# Nanobody design against Nematocida MAD1

An arginine on a strand of the target, with acidic residues nearby, is the most distinctive residue of this site on the spindle assembly checkpoint component MAD1 from Nematocida. The site also takes in a helix and a loop bearing aromatic side chains. All structures here are models, and every gain, loss or tie in binding is a computed judgement, not a measurement.

Target sequence: MDRREIDELNKKMSSTIDLVGNIFGYEVKLIGNNRLAIRSLYAFDEDDVFIITVTKNGMQLDMNDYLKKFEKERKLYLDGAKSLGAFLSAVTLSLFEKNTFQ

Starting nanobody: QVQLQESGGGLVQAGGSLRLSCAGSGRTYGVTKMAWFRQAPGKEREFVSSIRRLNGITVYRDSVKGRFTIARDNAANAVYLQMNSLKPEDTAVYYCAAQVTMDWDYYWGQGTQVTVSS

The predicted pose of the binder on its target:
């Protein structure tokens, strides 16, 4: 692959990731081989991130200080419904309400 | 390698207004957010405001809400900060910053001085 082909691929990938993040309300950063940092577009602090670890058994949220702040949402959507998607959506709504109505 | 150039700083009386501008150049694809930070003498650099490139979500430091307005011009790769009701405590060097997809490190401008006299 020549330099122009690499640059065009990077541009397309960056554009796609940015679009997906804006559609679903989260941006991502790869940290190591099997871990992602994800951050809501409505997050107030740059360190307000969730960490996802991908293993052979699937994806799971690492318990960190930020995740601890969402006990209600964790109990309902992670523990009860076992849905990462529902959890992340609930977090987005909570943060949107704080950012918009405060 | 995005390059940022601030302008619009200066000296203004308390209660006055200034409008800062930041023009982006160089490689600008992948920029997801532009922001303003400031640093007063003897203090750490602090976040002021940010705006997302695609969907326009804005975030403001509490102490500037209602007084400062961030705006963007995506076609010009530019961001602006309208600063109203300025106070002496707003005196600082103001830095434009840009963040790119998946990197999360900031690329910084050189800063522009804002001085608010009482």
């Amino acid at each position: 692959m020549d330099r122009r082909e690499i640059d065009e691929l990077n541009k397309k990938m960056s554009s796609t990731i940015d679009l997906v993040g804006n559609i679903f309300g989260y941006e991502v950063k790869l940290i190591g081989n099997n871990r992602l940092a994800i951050r809501s577009l409505y997050a107030f602090d740059e360190d307000d991130v969730f960490i996802i670890t991908v293993t052979k058994n699937g994806m799971q949220l690492d318990m960190n200080d930020y995740l601890k702040k969402f006990e209600k949402e964790r109990k309902l959507y992670l523990d009860g419904a076992k849905s990462l998607g529902a959890f992340l959506s609930a977090v987005t709504l909570s943060l949107f309400e704080k950012n918009t109505f405060q | 390698q995005v390059q940022l150039q601030e302008s619009g700083g200066g000296l203004v009386q308390a209660g006055g207004s200034l409008r800062l501008s930041c023009a982006g150049s160089g490689r600008t694809y992948g920029v997801t957010k532009m922001a303003w930070f400031r640093q007063a003498p003897g203090k750490e650099r602090e976040f002021v405001s940010s705006i997302r490139r695609l969907n326009g979500i804005t975030v403001y430091r509490d102490s500037v809400k209602g007084r400062f307005t961030i705006a963007r011009d995506n076609a010009a790769n530019a961001v602006y900060l309208q600063m109203n009701s300025l106070k002496p405590e707003d005196t600082a060097v103001y830095y434009c910053a840009a963040q790119v997809t998946m990197d999360w490190d900031y690329y910084w401008g050189q800063g522009t001085q804002v001085t608010v006299s009482s």

Numbering runs sequentially along each chain, not by an antibody scheme, and all mutations are in the binder. In the starting model, the binder's CDR3 lays W104 across the target's strands, against R39 and its neighbours. CDR2 reaches from the target's helix at D18 and N22 to its loop at L41, Y42 and F44. The starting nanobody is the first running best.

1. V31K+R52G+L54I underperforms the running best in silico. No reliable pose emerges, so only the old contacts can guide an explanation. CDR1's V31 merely grazes target D18, whereas in CDR2, R52 forms a salt bridge with target E27 and rests on L41, and L54 lies against the target's helix. Glycine removes a whole side chain and isoleucine moves the branch point, and either could be costly.

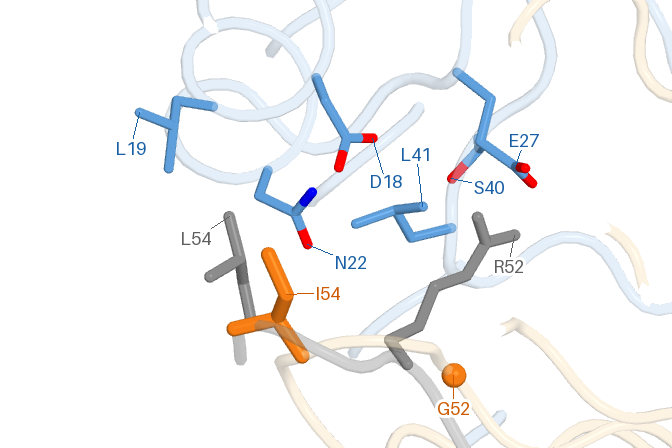
L54I and R52G near target D18, L19, N22, E27 and L41, with old side chains gray, new ones orange and target residues blue. The close-ups each come from a single predicted structure, whose polar contacts are dashed; the text follows the consensus of the predictions, so the two can differ.

2. Q99D alone brings a large predicted loss. The CDR3 glutamine hydrogen-bonds to both target R39 and E46, and the aspartate variant cannot be placed with confidence. A neutral amide can serve a base and an acid at once, while a shorter, negative side chain probably reaches less well and repels target E46.

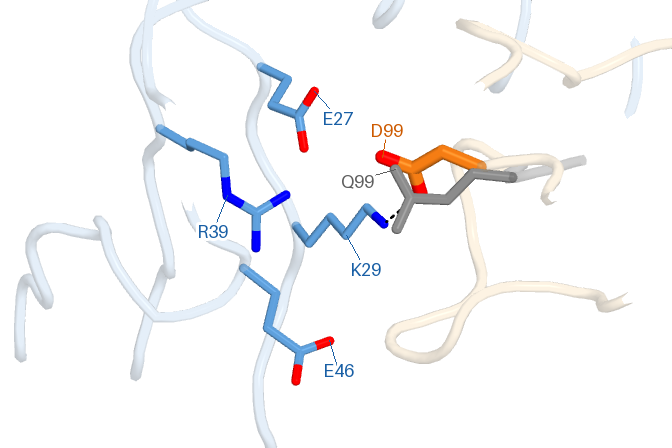
Q99D with target E27, K29, R39 and E46.

3. L54F+D103E+Y106I is predicted to weaken binding greatly. The modelled pose is uncertain. Phenylalanine may be too bulky where L54 meets target D18, L19 and N22, and isoleucine lacks the ring and hydroxyl that CDR3's Y106 presents to target E46. Binder D103 has no stable contact to lose.

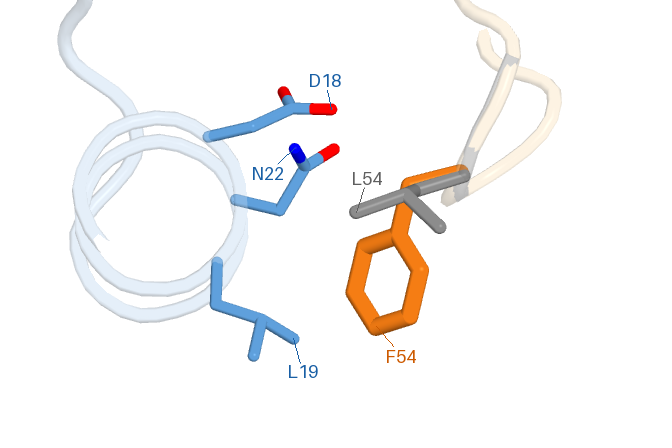
L54F beside target D18, L19 and N22, overlaid on the earlier design's pose.

4. With R52L+L54M+D103N, predicted affinity is lower. There is no dependable pose to inspect. Leucine at 52 gives up the salt bridge to target E27, and methionine puts a more flexible chain against the target's helix, but their effects cannot be separated from that of the CDR3 change.

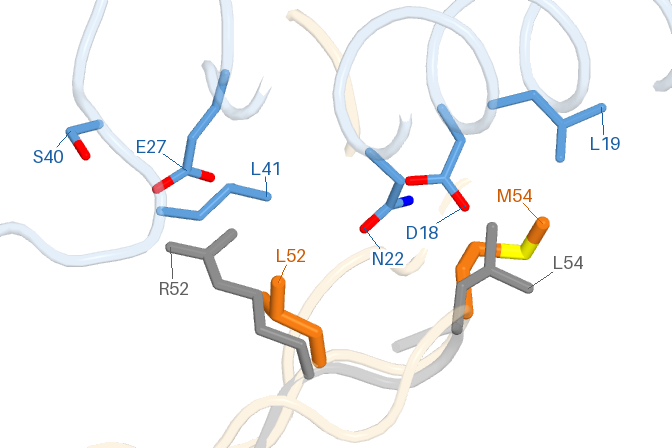
L54M and R52L near target D18, L19, N22, E27 and L41.

5. Y106H leaves predicted affinity about level, and the running best stays. Histidine still lies against target E46 but loses tyrosine's hydrogen bond, while binder V59 picks up contact with target Y42. This suggests that a ring resting on the glutamate matters more than that particular bond.

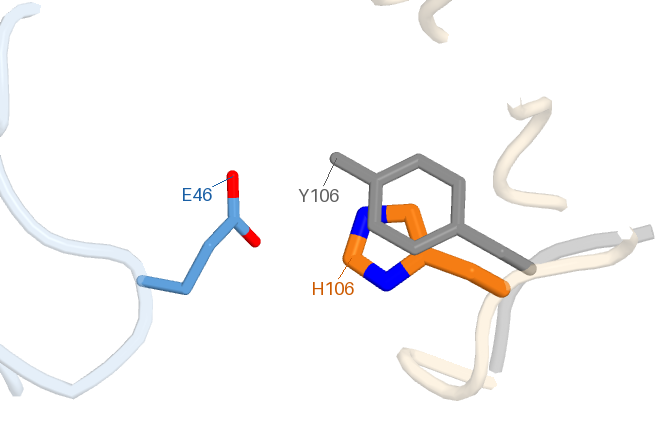
Y106H against target E46.

6. R52Y+N55S+T101I outperforms the running best in silico and replaces it. Y52 trades the salt bridge with target E27 for a hydrogen bond and packing, keeps target L41, and removes a positive charge from beside target R39. S55 retains a hydrogen bond to target N22, adding a backbone bond and closer packing. In CDR3, I101 sits on target I17 and D18, where threonine sat on S14 and I17. Binder V59 and framework R61 also gain contact with target Y42 and F44, respectively. Any of the three mutations could contribute.

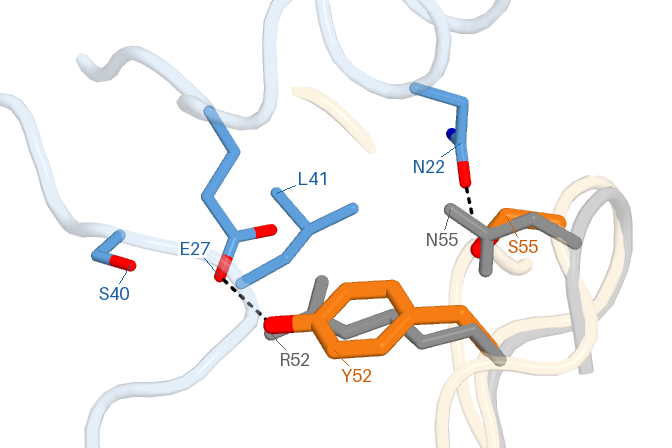
R52Y and N55S with target N22, E27, S40 and L41.

7. Y52R+S55T+Y106V gives a steep predicted loss. No convincing pose remains. Arginine restores the like charge near target R39, threonine adds a methyl where S55 fits against target N22, and valine takes the ring off target E46. Since the starting design docks with R52, the other two are the likelier causes.

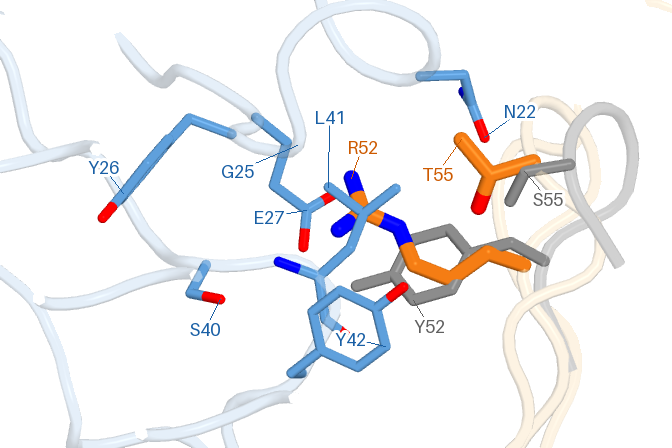
Y52R and S55T near target N22, E27, L41 and Y42, overlaid on the earlier design's pose.

8. K33M+Y52I+S55V falls far short of the running best in silico. Its placement is unresolved. CDR1's K33 lies near target R39 but forms a salt bridge with target E46, which methionine cannot do. Isoleucine and valine likewise lack the hydroxyls that Y52 and S55 offer to target E27 and N22, so the design may shed too many polar partners at once.

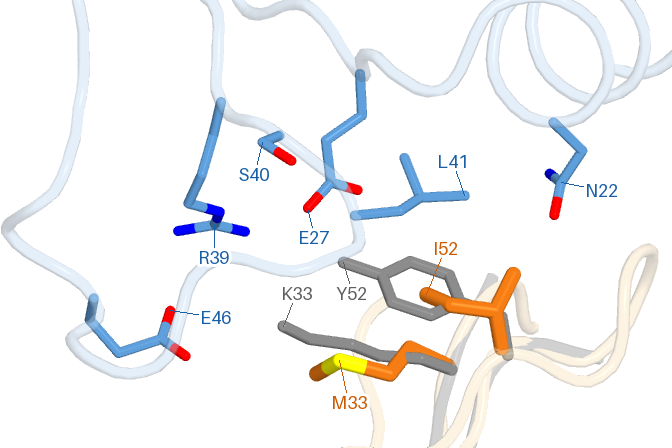
Y52I and K33M near target E27, R39, L41 and E46, overlaid on the earlier design's pose.

9. Predicted affinity is much lower for K33R+Q99E+D105E. The model settles on no clear pose. Arginine keeps the charge at 33 but enlarges it near target R39, and binder D105 has no lasting contact. Glutamate at 99 has glutamine's length but aspartate's charge, which fits the idea from design 2 that acid is unwelcome near target E46, without isolating it.

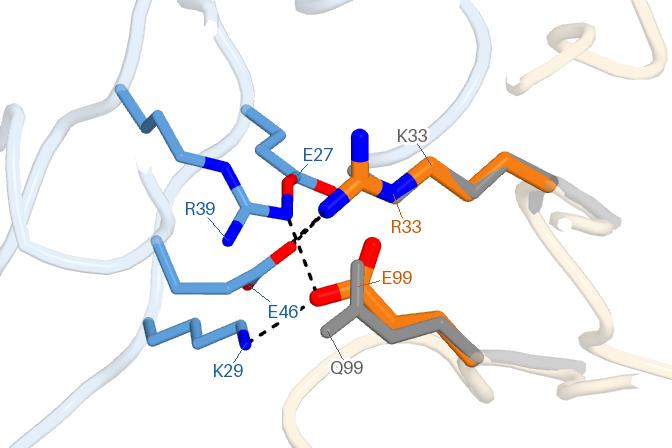
Q99E and K33R with target E27, K29, R39 and E46.

10. Y106W is predicted to strengthen binding and becomes the running best. Tryptophan packs against target E46, in this model without tyrosine's hydrogen bond. No new partner appears, so the gain plausibly comes from a broader ring covering the same glutamate. That reading fits histidine's tie and the losses of designs carrying isoleucine or valine here.

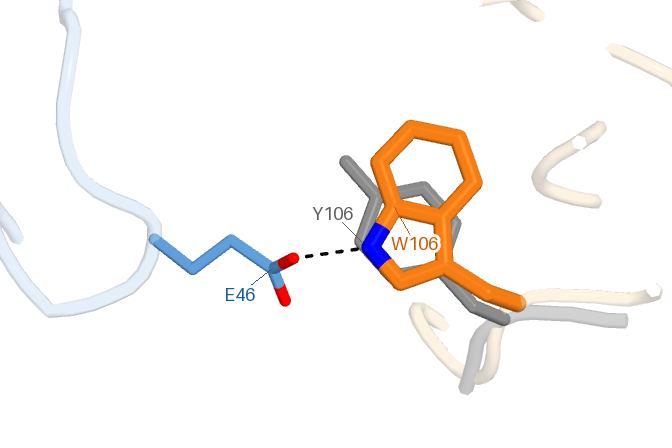
Y106W against target E46.

11. Y29N+Y52M+I101V yields a predicted gain, and all three mutations are carried forward. CDR1's residue 29 lets go of target K11. M52 keeps target L41 but leaves E27, and V101 touches target S14, I17 and D18, as isoleucine does in the preceding running best. Binder T32 switches from packing on target D18 to hydrogen-bonding with it, while binder Q99 loses its bond to target R39. With more contacts lost than made, they do not readily explain the gain.

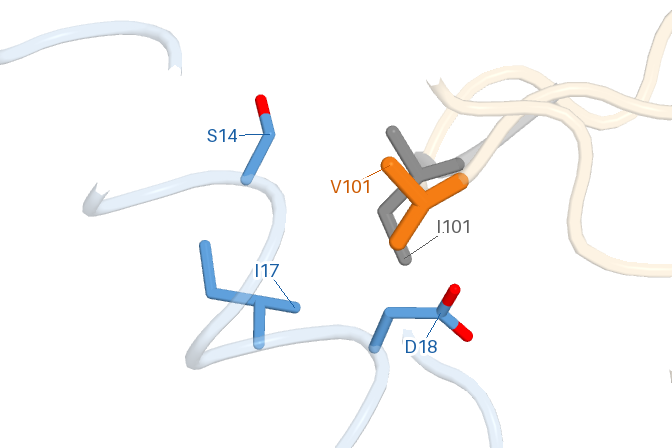
I101V with target S14, I17 and D18.

12. M52P+L54I+W104Y underperforms by a wide margin in silico. A trustworthy pose is lacking. W104 spans target E27, V28, K29, A37, I38, R39 and V49, a surface that tyrosine's smaller ring probably cannot cover. Proline may also distort CDR2 where M52 meets target L41, and isoleucine reshapes the contact with the target's helix.

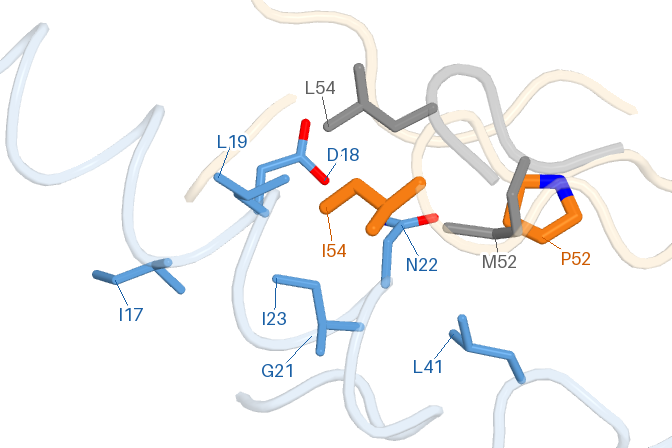
L54I and M52P near target D18, L19, N22 and L41, overlaid on the earlier design's pose.

13. For L54N+S55R+T58N, the predicted loss is large. The complex is too uncertain to yield new contacts. Asparagine at 54 puts a polar group by target L19, and arginine is far larger than the serine nestled against target N22. CDR2's T58 bonds to target N99 through a backbone interaction, so its replacement may matter less.

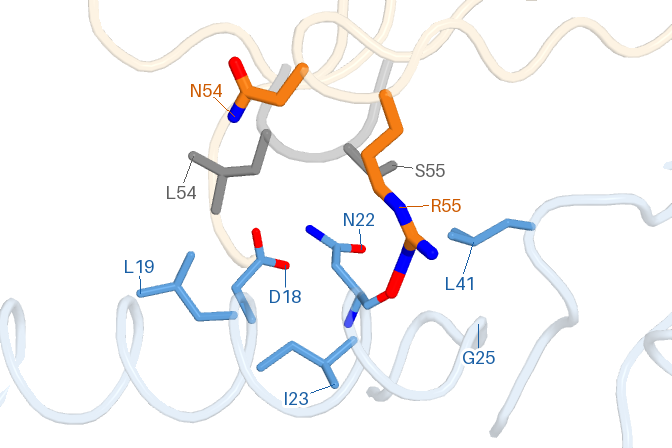
S55R and L54N near target D18, L19, N22 and L41.

14. S55H+T58V+V101P is predicted to weaken binding sharply. No binding mode stands out. Histidine may crowd target N22, and valine removes the hydroxyl beside the backbone bond at target N99. Proline could bend CDR3 where V101 meets the target's helix, just ahead of binder M102 and W104.

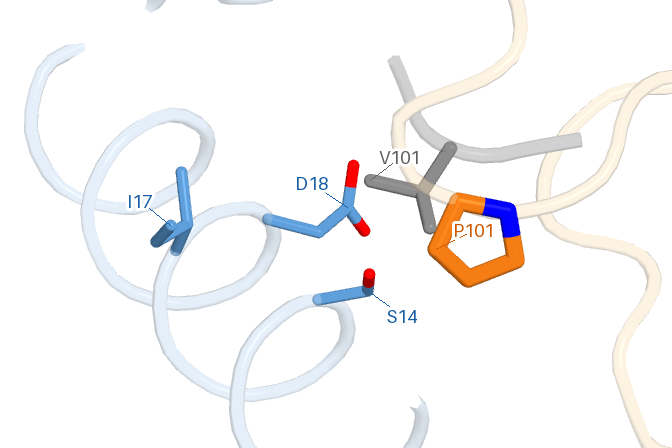
V101P with target S14, I17 and D18.

15. T32N+M52L+W104E leaves predicted affinity far lower. The pose is again doubtful. Asparagine alters the side chain bonded to target D18, and leucine adds a branch against target L41. The most drastic change is glutamate at 104, which could in principle pair with target K29 or R39 but gives up tryptophan's broad nonpolar face.

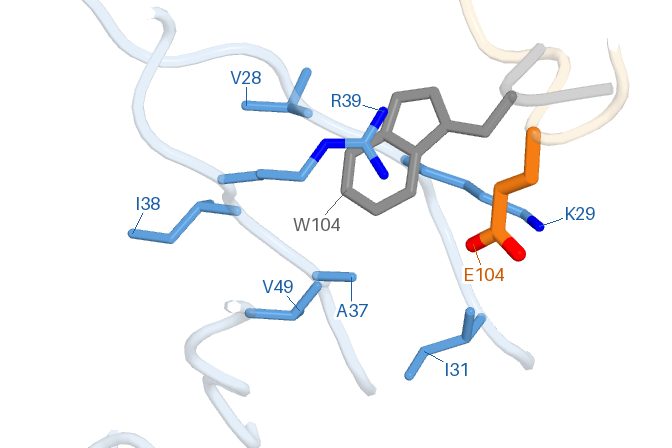
W104E near target V28, K29, A37, I38, R39 and V49, overlaid on the earlier design's pose.

16. K33R+I57F+T58S heavily underperforms the running best in silico. Here the new contacts can be read. R33 keeps the salt bridge that K33 by now makes with target E27, still close to target R39, and S58 keeps the backbone bond to target N99. F57 touches target Y42 but loses the L41 contact that isoleucine makes. Binder R61 leaves target F44, T32 reverts from bonding to packing on target D18, and Q99 regains target R39. A poorer fit along the target's loop is plausible, though these modest shifts hardly account for so large a drop.

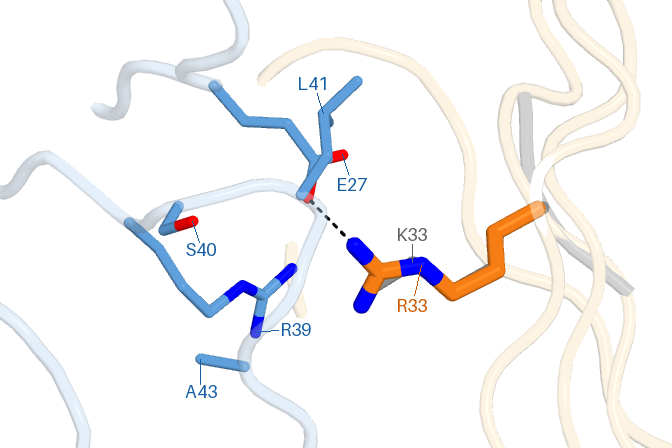
K33R with target E27, R39 and L41.

17. A large predicted loss follows T32V+I57T+V59F. The variant finds no secure pose. Valine cannot make T32's side-chain hydrogen bond to target D18. In CDR2, threonine offers less nonpolar surface to target L41 and Y42, while phenylalanine may overfill V59's place against target Y42 and F44.

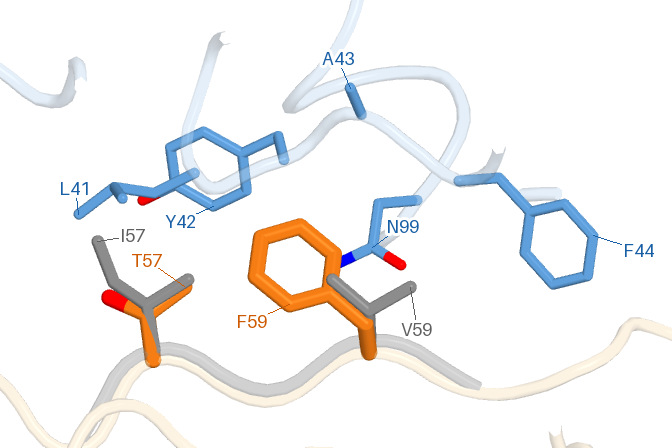
V59F and I57T near target L41, Y42, F44 and N99, overlaid on the earlier design's pose.

18. Predicted affinity drops steeply with M52Y+I57L+W104Y. Its docking is unreliable. Tyrosine at 52 is accommodated in design 6, so suspicion falls on leucine's different shape against target L41 and Y42, and on the smaller ring over the target's strands. Design 12 shares W104Y and also loses heavily, though neither tests it alone.

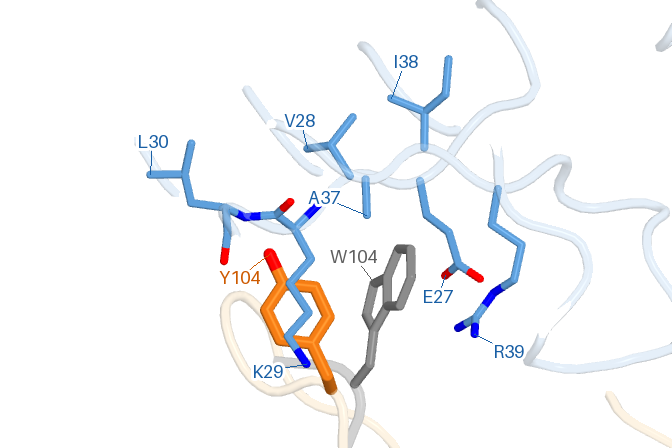
W104Y near target E27, V28, K29, A37, I38 and R39, overlaid on the earlier design's pose.

Design 11 is the best overall, carrying Y29N+R52M+N55S+T101V+Y106W relative to the start. Its predicted affinity is much higher than the starting nanobody's, and its interface is modelled with confidence.

Final nanobody: QVQLQESGGGLVQAGGSLRLSCAGSGRTNGVTKMAWFRQAPGKEREFVSSIMRLSGITVYRDSVKGRFTIARDNAANAVYLQMNSLKPEDTAVYYCAAQVVMDWDWYWGQGTQVTVSS

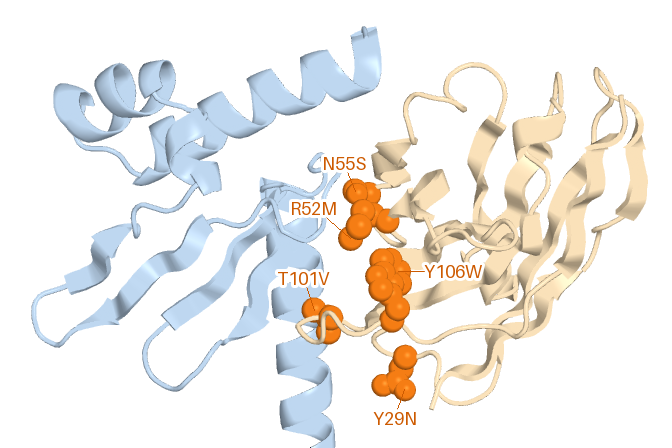
The whole final complex, with the target pale blue, the binder pale orange and side chains that differ from the start as orange spheres.

The predictions favor a binder with large aromatic rings in CDR3. W104 covers the target's strands around R39, and W106 rests on target E46, also hydrogen-bonding to it in the final model. Along the target's helix, they favor aliphatic side chains at binder 54, 101 and 102, with T32 and R53 pairing with target D18 and a small serine at 55 bonding to target N22. The target's L41, Y42 and F44 loop is met by binder M52, I57 and V59, backed by framework F47 and R61. Binder K33 supplies a salt bridge to target E27.

The clearest things to avoid are an acid at binder 99 and, on evidence from combined mutations only, a non-aromatic residue at 106, anything smaller than tryptophan at 104, bulk or branching at 55, and replacement of L54 or I57. Among single mutations, the predictions favor tryptophan over tyrosine at 106 and glutamine over aspartate at 99.